Side-chain replacements in a minibinder against a Nonlabens blue copper protein

The starting design was a minibinder of 74 residues, modelled with two helices lying against a loop-rich surface of the blue (type 1) copper domain-containing protein from Nonlabens. All structures and binding effects described here were model predictions, and experiments might show otherwise.

Target sequence: MKNLVVVLIAFLGFYGVQAQDKMRKHSDEMTQKVAHVQLDQIKGEFVQKQITLKPGTYIFDVSNKNVGHEVGFVLVKKGADISNPKNHIQTAYVTQTVKTGETQQSNPTKLEAGEYVYFCPLNPTSTDNTILVE

Starting binder sequence: SKEELEEELAALENIERILKKIYKRMKEIVEEQKKEGKLDPKFEDFYNEFAKGYKPFKKEIKEAKKKVKKKLKQ

Predicted starting complex, target first:
Amino acid sequence: MKNLVVVLIAFLGFYGVQAQDKMRKHSDEMTQKVAHVQLDQIKGEFVQKQITLKPGTYIFDVSNKNVGHEVGFVLVKKGADISNPKNHIQTAYVTQTVKTGETQQSNPTKLEAGEYVYFCPLNPTSTDNTILVE
Amino acid sequence: SKEELEEELAALENIERILKKIYKRMKEIVEEQKKEGKLDPKFEDFYNEFAKGYKPFKKEIKEAKKKVKKKLKQ
Repeated sequence: MKNLVVVLIAFLGFYGVQAQDKMRKHSDEMTQKVAHVQLDQIKGEFVQKQITLKPGTYIFDVSNKNVGHEVGFVLVKKGADISNPKNHIQTAYVTQTVKTGETQQSNPTKLEAGEYVYFCPLNPTSTDNTILVE
Repeated sequence: SKEELEEELAALENIERILKKIYKRMKEIVEEQKKEGKLDPKFEDFYNEFAKGYKPFKKEIKEAKKKVKKKLKQ
């Protein structure tokens, strides 16, 4: 419950059972590039509406294309209550609010197969912004 | 390992910092809209629901940080 949610969120890329056996392979994984996903916000919406990705680790590059105010970025599994920050994939938050004309990045975010919704928490948009990971 | 614990602590600190900024900024927007007489009820509802989840989650993050810091001392 409470402890499991916080621990699981904090350990999303680093769960211990899998990491214990992979010490020797650590150097190979560190040489792989982290893929980037570009997300552009304009007034009232994201430009990208539906994105398809393979399972993997991604950095989200979030750009403010003259929205008229600063923006953020939230990623949530489809079907979860988007207003509750415990349901957010916290590594996917942009690390600073995105001012007009800026691009800010998330932390590396591991995505497993499934459907996800994204939005700006400072000006919530519709949930027609989706990522399908398959 | 010590490295994994340090990464976990840094991640928790980042989450804590970012959520605090989001919450503060949402509150400022609601207050500004109220002063201007154009409060968006959908945004206010979202803010109120976010606040309900944020406050206990903030406490959970603090407890998780305490546990990681304790393990780092061992």

On the binder's first helix, Ile15 rested on the target's Gln90, and Ile18, Leu19 and Ile22 gathered around its Tyr93, also reaching Thr95, Pro85 and Pro121, respectively. Arg17 hydrogen-bonded to the backbone of the target's Thr95, Arg25 formed a salt bridge with its Glu70, and both Arg25 and Ile29 touched its Leu122. The second helix presented a row of phenylalanines to the target: Phe43 to Leu122 and Pro124, Phe46 to Ile82, Ser83, Phe119 and Pro124, Phe50 to Pro85, and Phe57 to Pro85, Lys86 and Gln90. The binder's Glu60 paired with the target's Lys86. Each design was made by replacing binder residues in the best design so far, called the template, and was compared with it.

Leu19His/Phe46Ala made predicted binding much weaker. The model could no longer place the binder with confidence, so there were no new contacts to inspect. Histidine put a polar ring where leucine had met the target's Pro85 and Tyr93, while alanine removed the ring that had covered its Ile82, Ser83, Phe119 and Pro124. Either loss of nonpolar packing could have been responsible.

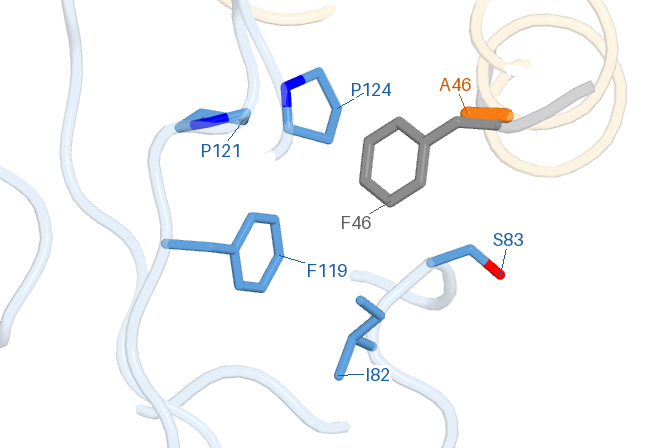
Phe46Ala, laid onto the earlier pose, near the target's Ile82, Phe119 and Pro124, with the old side chain in gray, the new one in orange and target residues in blue. Dashes in these pictures mark polar contacts in a single prediction; a bond that most other predictions lack is treated as absent in the text.

Under Leu19Tyr, the computed affinity moved sharply downward. Again no reliable pose emerged, showing that a change at this first-helix position alone could unsettle the model. The space beside the target's Pro85 and Tyr93 may have suited a compact aliphatic side chain better than a long, rigid ring with a hydroxyl.

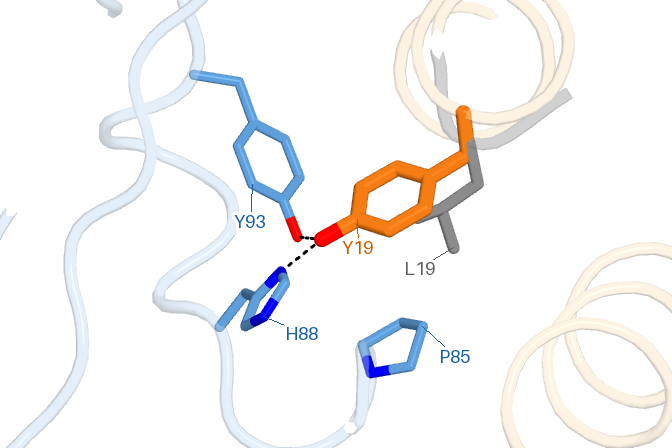
Leu19Tyr beside the target's Pro85, His88 and Tyr93.

Next to the template, the Phe57Met variant was predicted to bind far worse. Methionine, on the second helix, still touched the target's Pro85 and Lys86 but not Gln90. The binder shifted, gaining a backbone hydrogen bond from Phe50 to the target's Ser83 while losing the packing of Leu19 on Pro85 and of Arg25 on Glu70. A flexible chain perhaps braced this short target helix less well than a flat ring had.

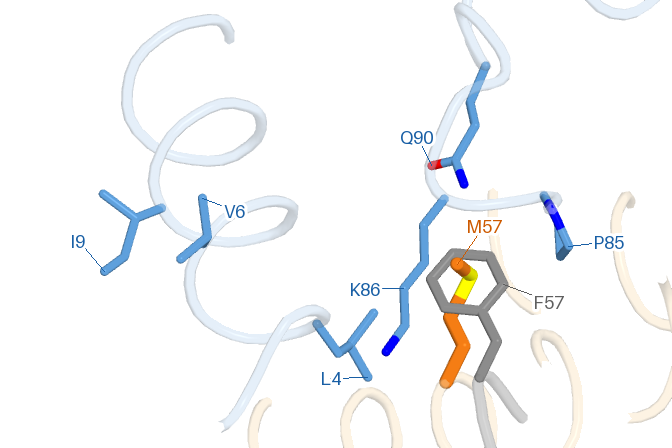
Phe57Met with the target's Pro85, Lys86 and Gln90.

The Glu60Asp variant roughly kept its predicted affinity. Aspartate, with the same charge but one methylene fewer, made no lasting contact with the target, so the salt bridge to Lys86 disappeared. The pose also shifted, and the binder's Arg25 stopped packing against the target's Glu70. Neither contact appeared to matter much, and the template was retained.

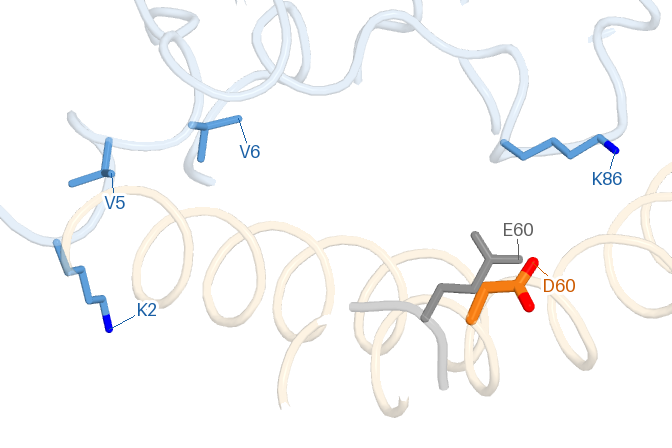
Glu60Asp and the target's Lys86.

Under Ile22Phe, the modelled interface became stronger. Phenylalanine kept isoleucine's contacts with the target's Tyr93 and Pro121 and extended to Gly72, where the lack of a side chain plausibly left room for a ring. As the binder resettled, its Ile18 met the target's Gln96 and its Lys21 met Thr97, although Arg25 again gave up packing on Glu70. Fuller coverage of these loops by the first helix probably explained the gain. This design became the template.

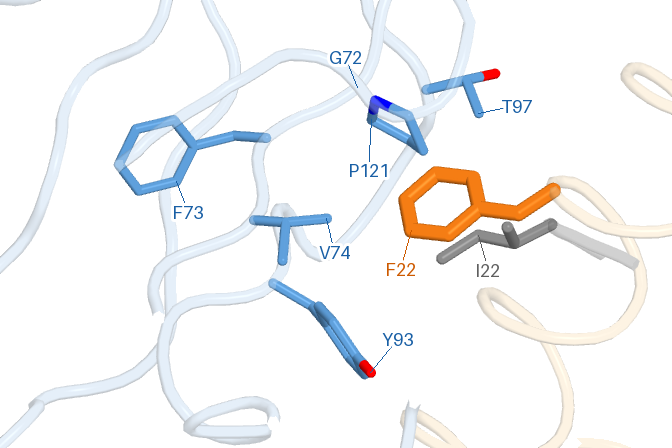
Ile22Phe among the target's Gly72, Val74, Tyr93 and Pro121.

For Leu19Ile/Phe57Tyr, the computed result was much weaker binding. Isoleucine at 19 retained the target's Tyr93 but lost Pro85, and the neighbouring Ile18 lost Gln96. Tyrosine at 57 stayed on the target's Pro85 and Lys86 and added a hydrogen bond to Gln90. Branching closer to the backbone may have denied isoleucine the reach of leucine, but the hydroxyl at 57 could also have been costly, and this design did not separate the two.

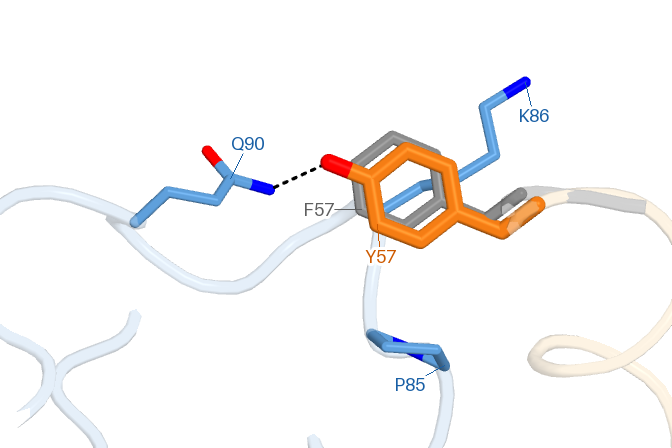
Phe57Tyr with the target's Pro85, Lys86 and Gln90.

Phe46Tyr/Phe50Leu made binding far weaker in the prediction. Both second-helix residues changed partners as the binder moved. Tyr46 left the target's Ile82 and Ser83, kept Phe119 and Pro124, and reached Pro121 and Cys120, hydrogen-bonding to the backbone of the latter. Leu50 left Pro85 for Ile82, Ser83, Phe119 and Pro121. On the first helix, Phe22 exchanged the target's Tyr93 for Thr97 and Leu122, and Met26 gained Pro121, while Ile18 lost Gln96 and Ile29 lost Leu122. The new contacts apparently did not compensate for the lost packing on Pro85 and Tyr93.

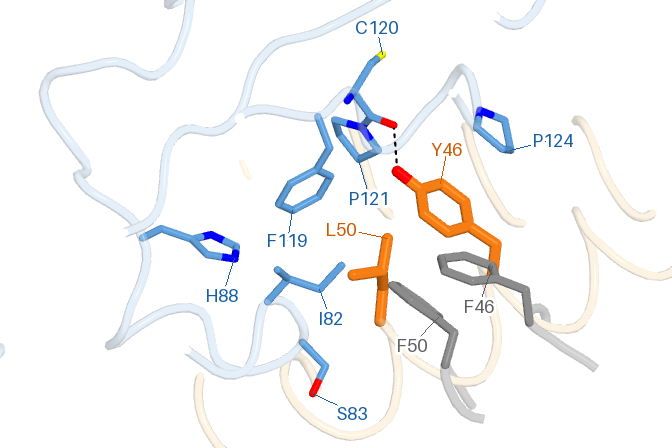
Phe46Tyr/Phe50Leu with the target's Ile82, Ser83, Phe119, Cys120, Pro121 and Pro124.

Under Ala11Leu, the predicted affinity moved upward. Alanine, early in the first helix, had made no persistent contact, whereas leucine reached the target's Thr91. Leucine favors helices and can pack against the methyl group of threonine, so it probably extended the interface at little cost to the rest. The replacement joined Ile22Phe in the template.

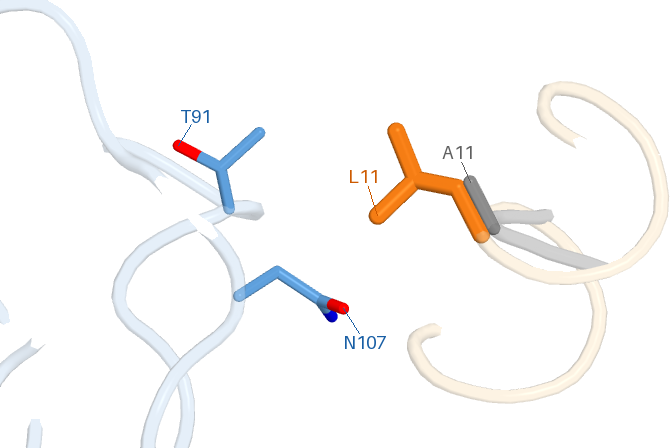
Ala11Leu near the target's Thr91 and Asn107.

Compared with this template, the Phe46Tyr variant was expected to bind about equally well. Tyrosine preserved the ring's packing on the target's Ile82, Ser83, Phe119 and Pro124 and added a hydrogen bond to the backbone of Ile82. That bond may only have repaid the cost of taking the hydroxyl out of water. The tolerance suggested that the earlier loss with Phe46Tyr/Phe50Leu arose from Phe50Leu or from the combination. Phe46 was kept.

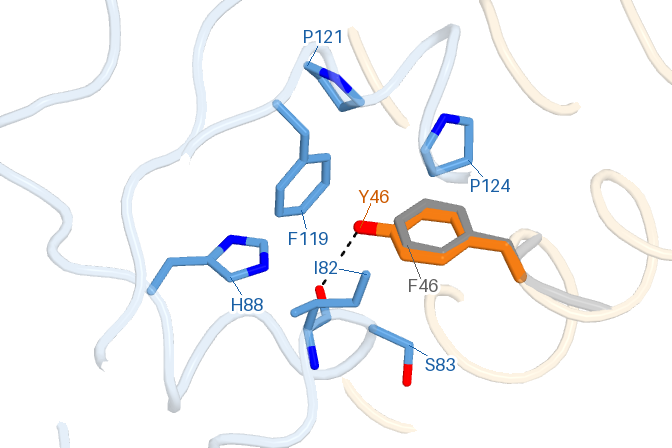
Phe46Tyr with the target's Ile82, Ser83, Phe119 and Pro124, the old binder laid onto the new pose.

The Leu19Tyr variant, now made on the current template, lost much of its predicted affinity. This time a pose was obtained, and tyrosine touched the target's Pro85 and Tyr93 as leucine had, but the binder was displaced. Its Ile18 traded the target's Val94 for Thr95, Phe22 lost Tyr93, and Phe57 lost Lys86, although Asn14 gained hydrogen bonds to Asn107 and the Thr95 backbone. The larger ring seemed to fit only at the expense of packing on both helices.

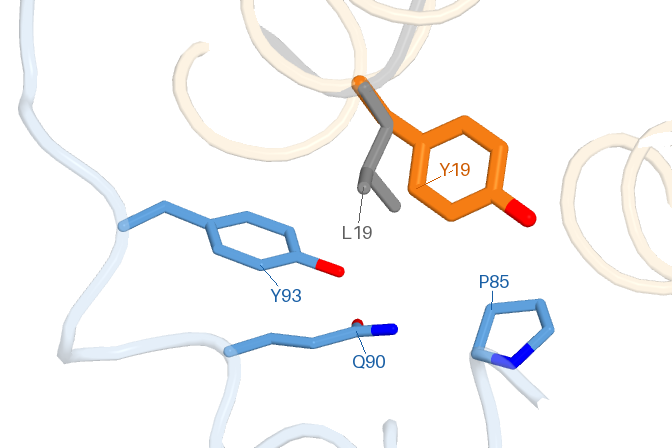
Leu19Tyr with the target's Pro85, Gln90 and Tyr93, the old binder laid onto the new pose.

With Phe46Val, the predicted interface became much weaker. Valine only grazed the target's Ser83 and fell short of Ile82, Phe119 and Pro124. Since tyrosine alone had been tolerated here, the patch seemed to need the size and reach of an aromatic ring, and hydrophobicity by itself was not enough.

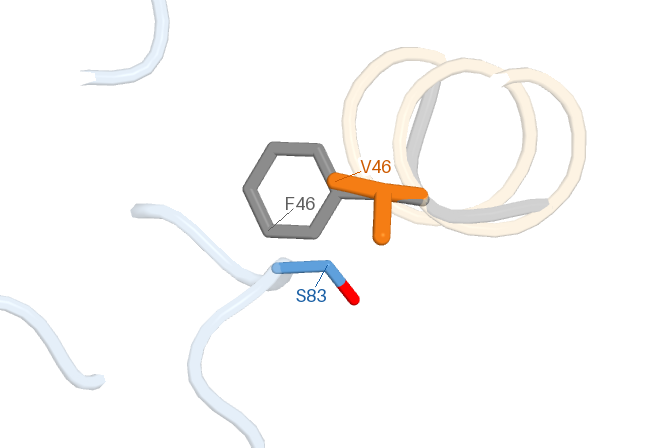
Phe46Val and the target's Ser83, the old binder laid onto the new pose.

The computation for Glu49Asn gave essentially unaltered binding. Both glutamate and asparagine at this second-helix position merely brushed the target's Ser83. Removing the charge and shortening the side chain presumably mattered little so close to the edge of the interface, and the replacement was not adopted.

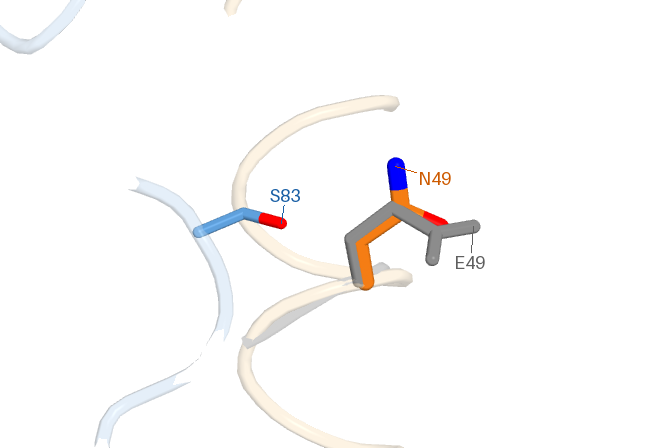
Glu49Asn and the target's Ser83, the old binder laid onto the new pose.

Lys21Arg/Phe43Tyr made modelled binding stronger. Arginine, on the first helix, kept lysine's packing on the target's Thr97 and added a salt bridge to Glu70, a pairing suited to its long reach and broad guanidinium group. Tyrosine, on the second, stayed on the target's Pro124 and gave up Leu122, but hydrogen-bonded to the backbone of Pro121. Each thus added a polar interaction while retaining some packing, and the gain could not be assigned to either alone. Both entered the template.

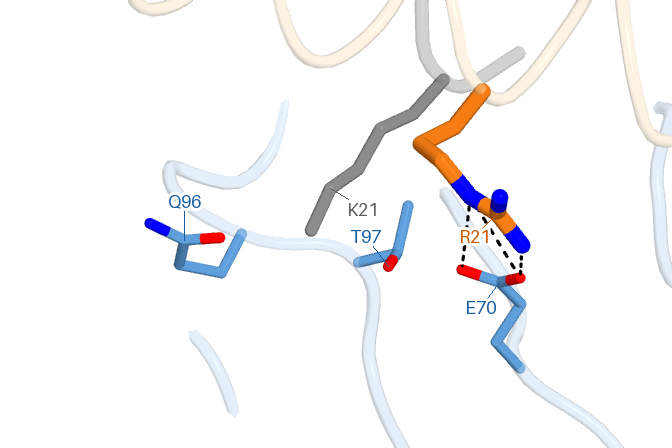
Lys21Arg with the target's Glu70, Gln96 and Thr97.

Under Met26Phe, the computed affinity fell steeply. Methionine, on the first helix, had rested on the target's Pro121, and phenylalanine touched both Pro121 and Leu122. Elsewhere the binder's Phe57 gained Gln90 and its Asn14 lost packing on Thr95. These contacts did not explain so large a loss, although a rigid ring may have crowded a spot to which methionine could adapt.

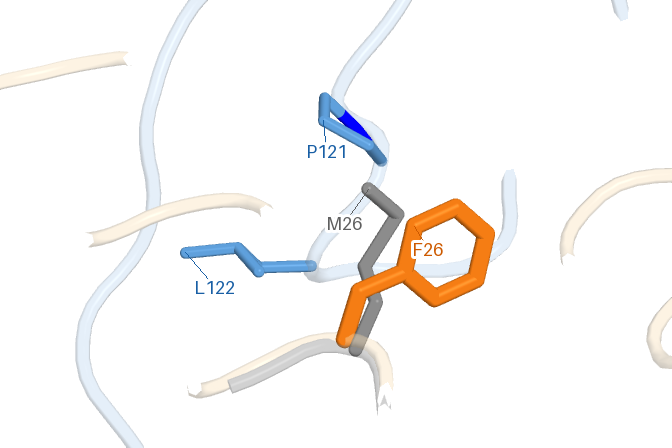
Met26Phe with the target's Pro121 and Leu122, the old binder laid onto the new pose.

Relative to the template, the Phe22Lys/Phe46Ala variant was predicted to bind far worse. No dependable placement was found. In the template, Phe22 had covered the target's Gly72, Val74, Pro121 and Leu122, and Phe46 its Ile82, Ser83 and Phe119. The design removed a central ring from each helix and brought a charge to a nonpolar patch. Both changes were plausibly harmful, but their shares were unresolved.

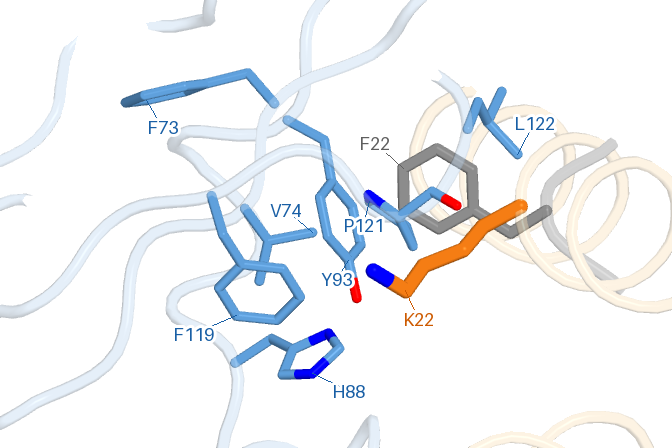
Phe22Lys, laid onto the earlier pose, among the target's Val74, Tyr93, Pro121 and Leu122.

The Glu60Gln variant kept about the same computed affinity. Neutral glutamine made only glancing contact with the target's Lys86 in place of the salt bridge. As with aspartate, losing that pair had little effect, perhaps because water competed for it at the rim of the interface. The template was left unchanged.

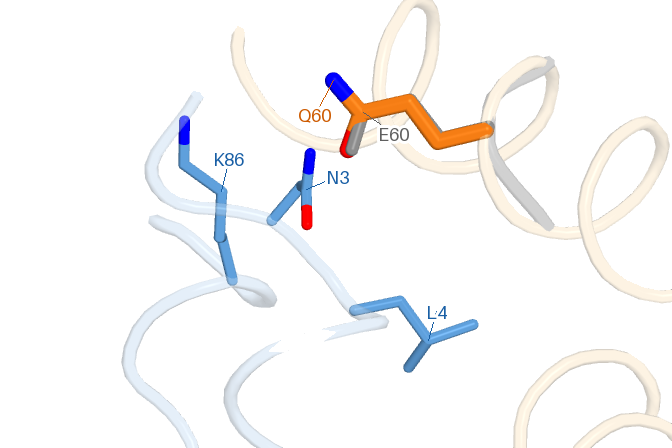
Glu60Gln and the target's Lys86, the old binder laid onto the new pose.

The best design overall therefore carried Ala11Leu/Lys21Arg/Ile22Phe/Phe43Tyr. Its interface was modelled with confidence, and it was predicted to bind far better than the starting design.

Final binder sequence: SKEELEEELALLENIERILKRFYKRMKEIVEEQKKEGKLDPKYEDFYNEFAKGYKPFKKEIKEAKKKVKKKLKQ

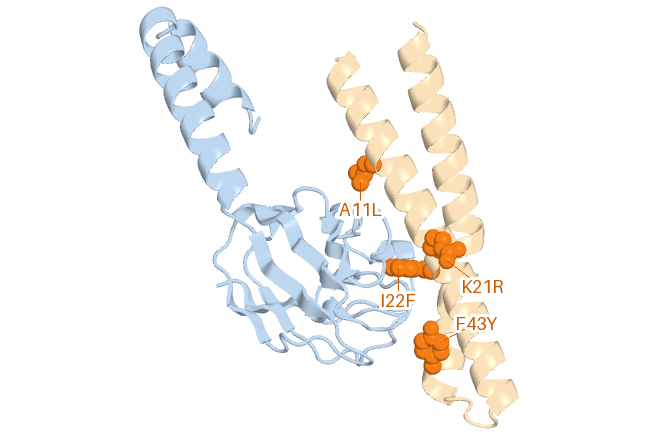
The final complex, with the target in pale blue, the binder in pale orange and the side chains that differ from the start as orange spheres.

Taken together, the predictions favored closely fitted nonpolar packing around the target's Pro85, Tyr93, Phe119 and Pro121. On the binder's first helix, this meant leucine at 19 against Pro85 and Tyr93, phenylalanine at 22 over Gly72, Val74 and Pro121, methionine at 26 on Pro121, and leucine at 11 reaching Thr91. On the second, it meant phenylalanine or tyrosine at 46 over Ile82 and Phe119, and phenylalanine at 57 and probably at 50 against Pro85. Arginine at 21, paired with the target's Glu70, and tyrosine at 43, bonded to its Pro121 backbone, were favored together, whereas positions 49 and 60 tolerated the polar alternatives tried. The predictions argued against tyrosine at 19, phenylalanine at 26, a small residue at 46 and methionine at 57. Histidine or isoleucine at 19, lysine at 22, leucine at 50 and tyrosine at 57 were suspect, though seen only in combinations. Above all, the models disfavored giving up the central packing, even where a new hydrogen bond came in exchange.